# Antibody Fv variants against immunity protein Imm1

Target, Imm1 from Comamonadaceae: MITFDFNGESQLVTSTESMRRLLSRYDETPEFELWAIFSYGPSLCMLRNGGHALLMYLRQEGDSGFSSRSGADCETTVEYRLANGQRDEYPLAWCIDVKQCYEAFAFFFENAGAKLESISWKED

Starting Fv: VH: EVQLVQSGAEVKKPGESLKISCKGSGYKFTLHSIGWVRQMPGKGLEWMGIIRPSSGSTRYSPSFQGQVTISADKSITTAYLQWSSLKASDTAMYYCARIEGHLGPILDYWGQGTLVTVSS VL: DIVMTQTPLSSPVTLGQPASISCRSSQSLLYPANINFLSWLQQRPGQPPRLLIYKASIRASGVPDRFSGSGAGTDFTLKISRVEAEDVGVYYCMQTLQYPYTFGGGTKVEIK

Predicted structure:
């Protein structure tokens, strides 16, 4: 059972069709925090600010987790708006394509919460 | 290795100005915020505020808004805490800490502290 | 501001015995995915604070496994399973859910 939490608003997601419809709707919002949460397992988080996006993956509650990497060696940061309305900075080096982030969510939903391995991840 | 090295102890009189420093090394300075924490003699920890060196953006705890200025010079990987006019009640240990900005930001590395003594 | 309340204020402990420190927040520290924005810091005498635990239960790098954190929402506990002489100091909880970040008042662990 997977819940999507979009900017703090939770919704149960039961089908591939509804999952894709939600992602399309979320894409219309330029800044957000999105979670896909298994009841007893992993969680996937996306932060988005316009054309910038990053992922964080937790194997379970309390996990230190994994974060995405673009391979860029850059000192620049990007500011994101968190679900609680506060803002924080993350490295640009964590940013990957927005489309890759949605692919990761679709993969997560369709594969029992699996991490999309075509993305470069670093364990935190 | 990540290090935060603070400027040395200061003895000042009320009304004097002061700027203390926190130099970061062993990491990409602009990728992490720096927080400042006060510890008055024999007391606990108090959050003073934060700076994002990449943008220069600051946010202060309400108790310290207007009381201190936090700044950074990213060209020399240094954050600063400064007073325009010290009071005896500013006597304290001051720490800088690096903020690792993930889900639940953490203060993963701390400076050694700068003791500021303000007495007439 | 979120108020953090620690108990006890002082915890004298016999070497090798457990210590338990409580932290209570005035508001829930719970974030999506059951993440709690609660950290534990250790300050040994004459030293700066040191991160021990973050996200309520994750040990920071280099922290011995005799330290454990638990709790959620508004109630959190730091446990030291077998207190050693080097564990003497003051322990603080800290929330990073909301600005301004706030600390508990501290708990002094000492050998009796």
């Amino acid at each position: 059972m997977i819940t999507f939490d979009f900017n703090g608003e939770s919704q149960l997601v039961t089908s591939t069709e509804s999952m894709r419809r939600l992602l399309s709707r979320y894409d219309e919002t330029p800044e957000f925090e999105l979670w896909a949460i298994f009841s007893y397992g992993p969680s996937l988080c996306m932060l988005r600010n316009g054309g910038h996006a990053l992922l964080m993956y937790l194997r379970q509650e309390g996990d230190s987790g994994f974060s995405s990497r673009s391979g860029a060696d850059c000192e620049t940061t990007v500011e994101y708006r968190l679900a609680n309305g506060q803002r924080d900075e993350y490295p640009l080096a964590w940013c990957i394509d927005v489309k890759q982030c949605y692919e990761a969510f679709a993969f997560f939903f369709e594969n029992a919460g699996a991490k999309l391995e075509s993305i470069s991840w670093k364990e935190d | 290795e990540v290090q935060l090295v603070q400027s040395g102890a200061e003895v000042k009189k009320p009304g004097e100005s002061l700027k203390i420093s926190c130099k970061g090394s062993g990491y990409k300075f602009t990728l992490h915020s720096i927080g400042w924490v006060r510890q008055m003699p024999g007391k606990g920890l108090e959050w003073m505020g934060i700076i994002r060196p990449s943008s220069g953006s600051t946010r202060y705890s309400p108790s310290f808004q207007g009381q201190v200025t936090i700044s950074a010079d990213k060209s020399i990987t240094t954050a600063y805490l400064q007073w325009s006019s010290l009071k005896a009640s500013d006597t304290a240990m001051y720490y800088c800490a690096r903020i690792e900005g993930h889900l639940g930001p953490i203060l993963d590395y701390w400076g050694q502290g700068t003791l500021v003594t303000v007495s007439s | 501001d979120i108020v953090m309340t620690q108990t006890p204020l002082s915890s004298p402990v016999t070497l090798g015995q457990p210590a338990s420190i409580s932290c209570r927040s005035s508001q829930s520290l719970l974030y999506p995915a059951n993440i709690n924005f609660l950290s534990w810091l250790q300050q040994r005498p004459g030293q700066p604070p040191r991160l021990l635990i973050y996200k309520a239960s994750i040990r920071a790098s280099g922290v011995p496994d005799r330290f454990s954190g638990s709790g959620a929402g508004t109630d959190f506990t730091l446990k030291i399973s077998r207190v050693e002489a080097e564990d003497v100091g003051v322990y603080y909880c800290m929330q990073t859910l909301q600005y301004p970040y706030t600390f508990g008042g501290g708990t002094k662990v000492e050998i009796k």

The site lies largely on target strands, with hydrophobic W35 and M56 and acidic D88 and E89, plus nearby loops. Numbering is sequential along each chain. All structures and binding effects here are computed and would need experimental confirmation. Each candidate is built on the current lead, the best design so far.

## Light-chain loops at target N84

The first candidate is light-chain L97Y, in CDR-L3, where the leucine's backbone hydrogen-bonds to target N84 and Q86. It is predicted to outperform the starting design and becomes the current lead. Tyrosine keeps both bonds and rests against N84, an added contact that probably helps.

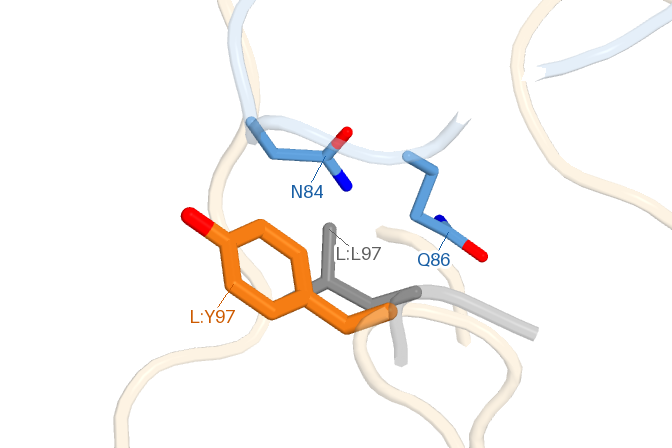
Light-chain L97Y beside target N84 and Q86, with the old side chain gray, the new one orange and target residues blue. Dashes in these pictures mark polar contacts in a single prediction; the text follows the consensus of the predictions, so the two can differ.

Light-chain Y31H changes a CDR-L1 tyrosine that contacts target E33, A83 and N84 and hydrogen-bonds to E33 and the A83 backbone. The prediction is a large setback. The variant cannot be placed reliably, so its contacts are unknown; histidine may be too short to make the same bonds.

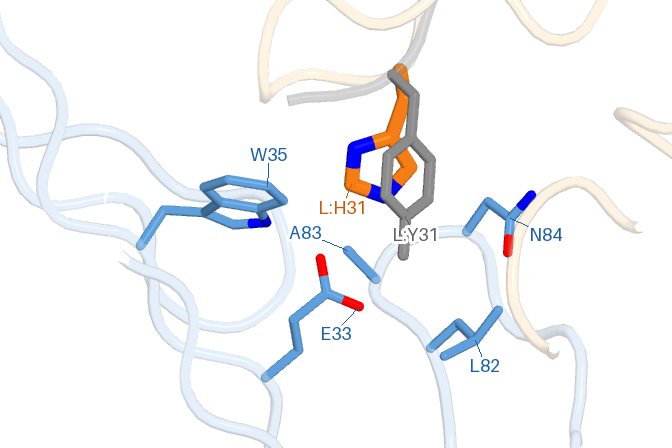
Light-chain Y31H, laid onto the earlier design's pose, with target E33, A83 and N84.

## CDR-H3 along target D88 to W94

Heavy-chain G101W/H102G replaces a glycine whose backbone bonds to target Y90 and a histidine lying against target W94. The pair seems unfavorable to predicted binding. Tryptophan covers target D88, E89 and Y90, and the new glycine bonds to Y90. Losing the W94 contact may be the cost, but neither mutation is tested alone.

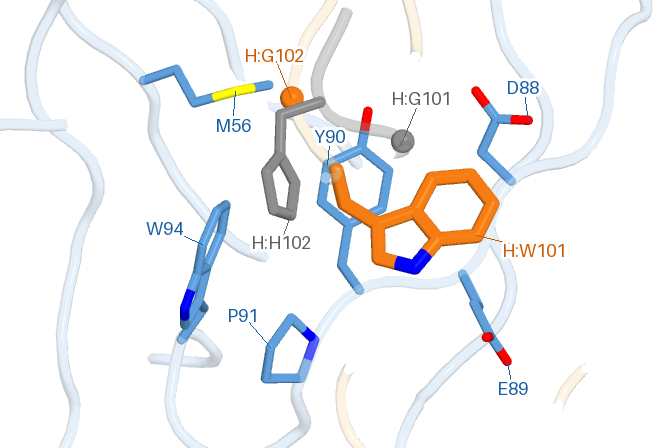
Heavy-chain G101W/H102G with target D88, E89, Y90 and W94.

Heavy-chain H102R changes only the histidine against target W94. It is predicted to match the current lead and is not kept. Arginine retains that contact and forms a salt bridge with target D124, whose benefit may be offset by desolvating the charges.

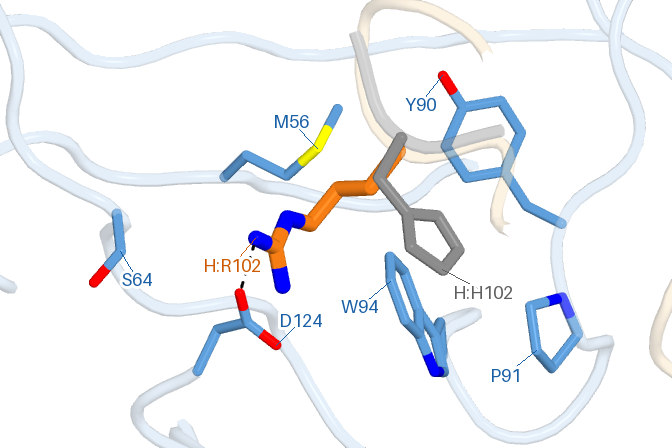
Heavy-chain H102R with target W94 and D124.

Heavy-chain G101M/light-chain Y54T replaces the glycine bonded to target Y90 and a framework tyrosine that grazes target S64. Overall it is a predicted improvement, and both mutations enter the current lead. Methionine lies against target D88 and Y90, threonine makes no lasting contact, and heavy-chain H102 now reaches target M56 and D124. The added packing is a plausible cause, though the two mutations' contributions cannot be separated.

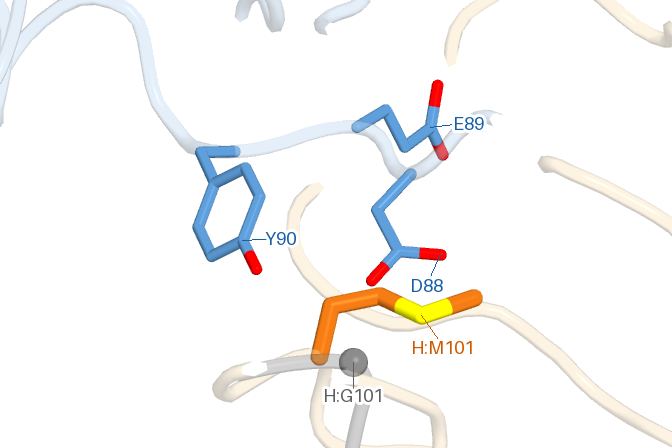
Heavy-chain G101M with target D88, E89 and Y90.

Heavy-chain M101V shortens the side chain on target D88 and Y90. In the current lead, it appears unfavorable to modelled binding. Valine still touches both and adds a backbone bond to Y90, but heavy-chain G104 loses its bond to D88 and light-chain F37 leaves target L82. A short, branched residue may seat the loop less well.

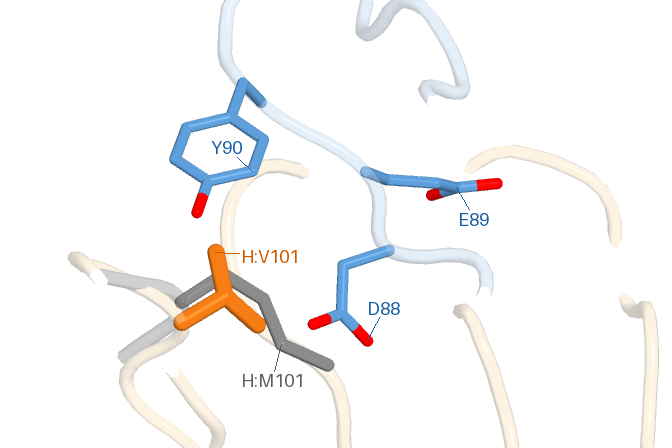
Heavy-chain M101V with target D88, E89 and Y90.

## The loops around CDR-H3

Heavy-chain R52P removes a CDR-H2 arginine that forms salt bridges with target E79 and E89 and bonds to the target R87 backbone. It is predicted to underperform the current lead. Proline touches E89 but makes none of these bonds, suggesting that this acidic patch favors a positive partner. Proline may also distort the loop.

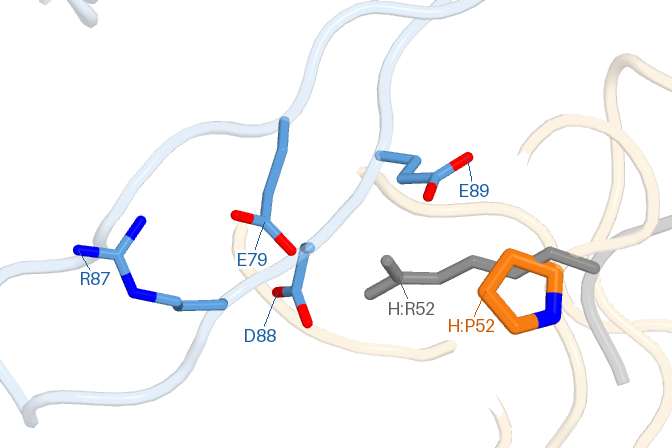
Heavy-chain R52P with target E79, R87 and E89.

Heavy-chain L31N/light-chain Y97N changes a CDR-H1 leucine on target E75 and P91 and the tyrosine on target N84. The computed change is neutral, and neither mutation is kept. Heavy-chain N31 retains only P91, while light-chain N97 keeps its backbone bonds and trades packing for another hydrogen bond to N84. The effects may be small or may cancel.

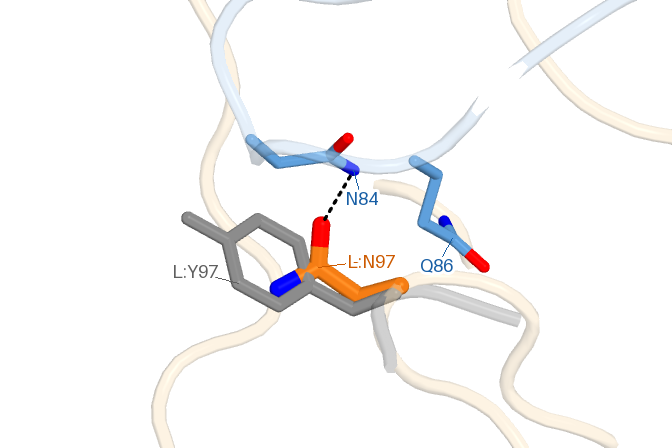
Light-chain Y97N with target N84 and Q86.

Light-chain T96S alters a CDR-L3 residue whose backbone bonds to target Q86. It seems inconsequential for predicted binding, so threonine stays. Serine makes the same bond, which presumably has no need of the methyl group.

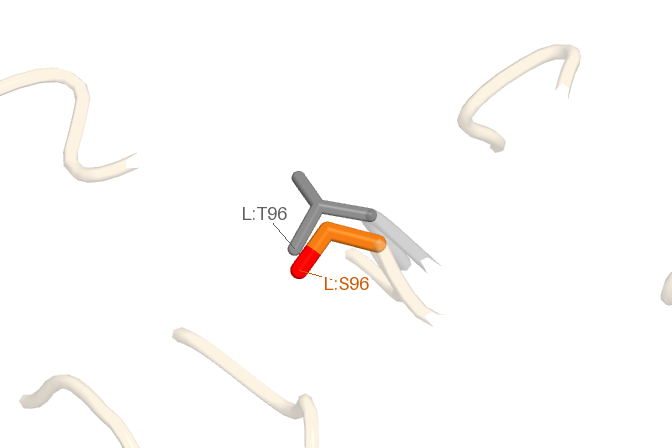
Light-chain T96S, with no target residue near enough to be drawn.

Light-chain P32L replaces a CDR-L1 proline resting on target D5, W35 and A83. Its predicted standing is below the current lead. Leucine keeps D5 and W35 but loses A83, and light-chain Y97 stops packing against target N84. Proline's rigidity may hold this region in shape.

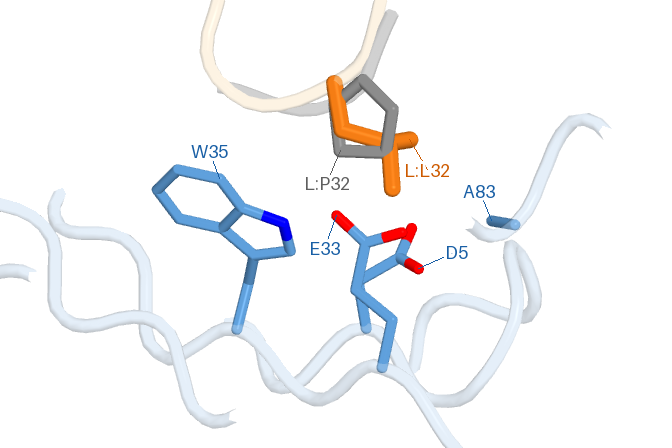
Light-chain P32L with target D5, W35 and A83.

## CDR-H3 and the two CDR1 loops

Heavy-chain L31Q/M101R changes the leucine on target E75 and P91 and the methionine on target D88 and Y90. The result is a predicted setback. Glutamine keeps P91 and bonds to the target C74 backbone; arginine moves onto target E89, and heavy-chain G104 loses its bond to D88. Losing methionine's packing may matter, though either mutation could be responsible.

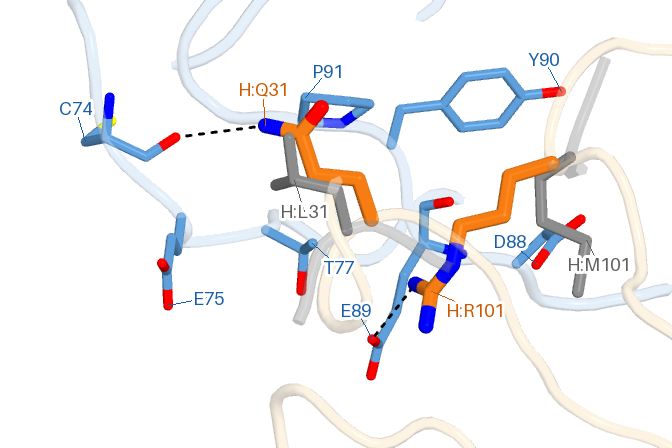
Heavy-chain L31Q/M101R with target C74, E75, D88, E89, Y90 and P91.

Heavy-chain E100R/light-chain Y31F reverses a charge that brushes target W94 and removes the hydroxyl from the tyrosine bonded to target E33 and A83. The combination appears unfavorable to computed binding. Arginine finds no stable contact, while phenylalanine keeps most of the packing but neither hydrogen bond. This points to the hydroxyl, without excluding an effect of the charge reversal.

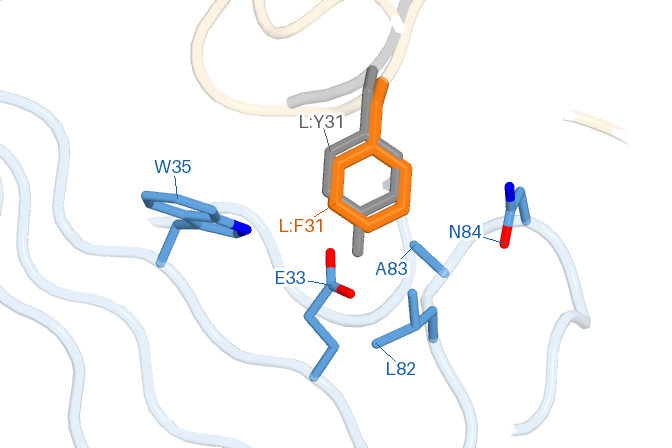
Light-chain Y31F with target E33, L82, A83 and N84.

Heavy-chain L31W/light-chain I58V enlarges the leucine on target E75 and P91 and trims a CDR-L2 isoleucine on target G62. It is expected to underperform the current lead. Both positions keep their contacts, and tryptophan adds target C74 and A93. However, heavy-chain M101 stops packing against target Y90 and heavy-chain G104 loses its bond to target D88, so the added bulk may shift CDR-H3. Neither mutation is isolated.

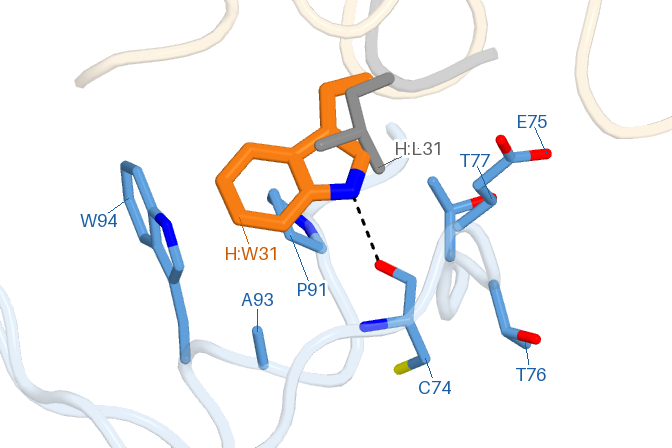
Heavy-chain L31W with target C74, E75, P91 and A93.

## The target surface from T76 to Y90

Heavy-chain M101Y puts a ring in place of the methionine on target D88 and Y90. It is a predicted improvement and becomes the current lead. Tyrosine spans target D88, E89 and Y90, and heavy-chain L103 gains a backbone bond to D88. A flat ring probably fits this strand well. Tryptophan covers the same residues in the earlier candidate, but there heavy-chain H102 is also missing.

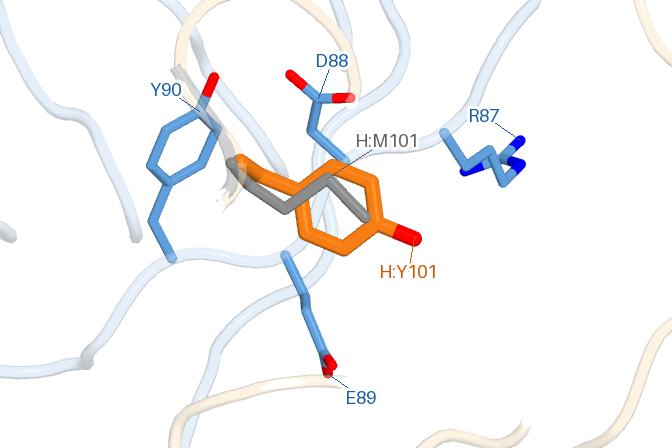
Heavy-chain M101Y with target D88, E89 and Y90.

Light-chain Y97F removes the hydroxyl from the ring against target N84. It seems to make no difference to predicted binding, and tyrosine stays. Phenylalanine keeps the packing and the backbone bonds to target N84 and Q86, suggesting that this hydroxyl is dispensable.

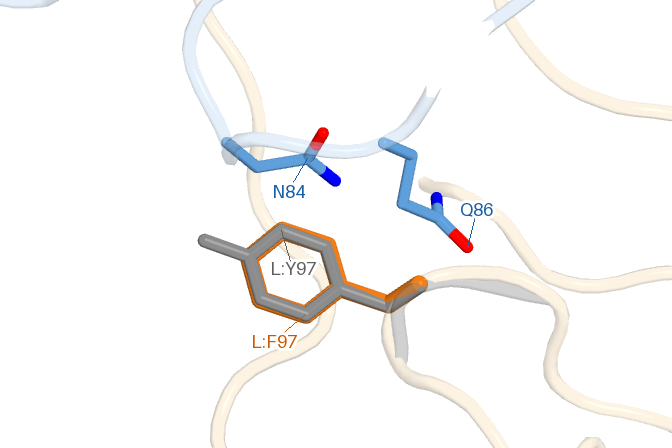
Light-chain Y97F with target N84 and Q86.

Heavy-chain S54Q lengthens a CDR-H2 serine that only skims target T77 and E89. It is predicted to match the current lead and is not kept. Glutamine touches target T76 and hydrogen-bonds to T77; the contacts do not explain why this brings no gain.

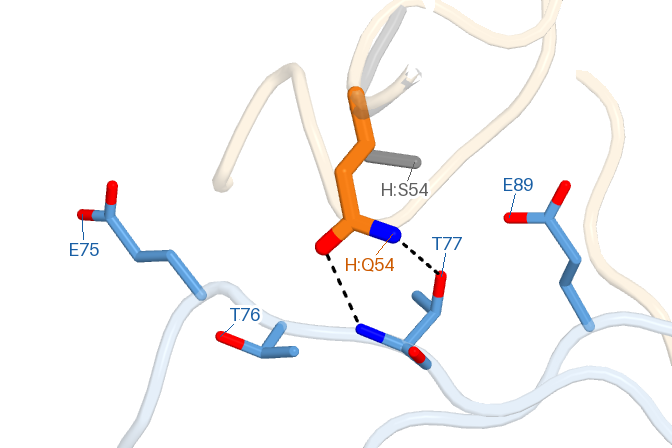
Heavy-chain S54Q with target T76, T77 and E89.

## The whole interface

The best design carries heavy-chain G101Y and light-chain Y54T/L97Y. It is predicted to bind far better than the start, with a confidently modelled interface.

Final Fv: VH: EVQLVQSGAEVKKPGESLKISCKGSGYKFTLHSIGWVRQMPGKGLEWMGIIRPSSGSTRYSPSFQGQVTISADKSITTAYLQWSSLKASDTAMYYCARIEYHLGPILDYWGQGTLVTVSS VL: DIVMTQTPLSSPVTLGQPASISCRSSQSLLYPANINFLSWLQQRPGQPPRLLITKASIRASGVPDRFSGSGAGTDFTLKISRVEAEDVGVYYCMQTYQYPYTFGGGTKVEIK

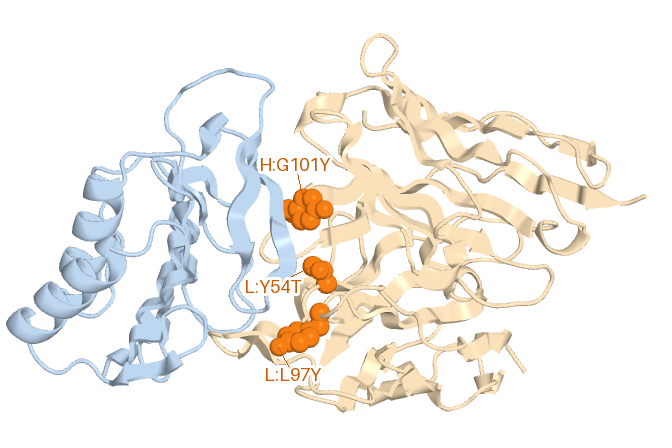
The final complex, with the target pale blue, the binder pale orange and side chains that differ from the start as orange spheres.

On the heavy chain, the predictions favor tyrosine at 101 across target D88 to Y90, histidine or arginine at 102 against target W94, and arginine at 52 facing target E79 and E89. On the light chain, they favor a hydrogen-bonding tyrosine at 31 for target E33 and A83, proline at 32 against target W35, and tyrosine or phenylalanine at 97 on target N84. Light-chain 96 tolerates serine, and heavy-chain 54 tolerates glutamine.

The predictions argue against histidine at light-chain 31 above all, and against leucine at light-chain 32, proline at heavy-chain 52 and valine at heavy-chain 101. Evidence against glycine at heavy-chain 102, arginine at heavy-chain 101, tryptophan at heavy-chain 31 and phenylalanine at light-chain 31 comes only from paired mutations. Extra polar contacts to target T77 or D124 bring no predicted gain by themselves.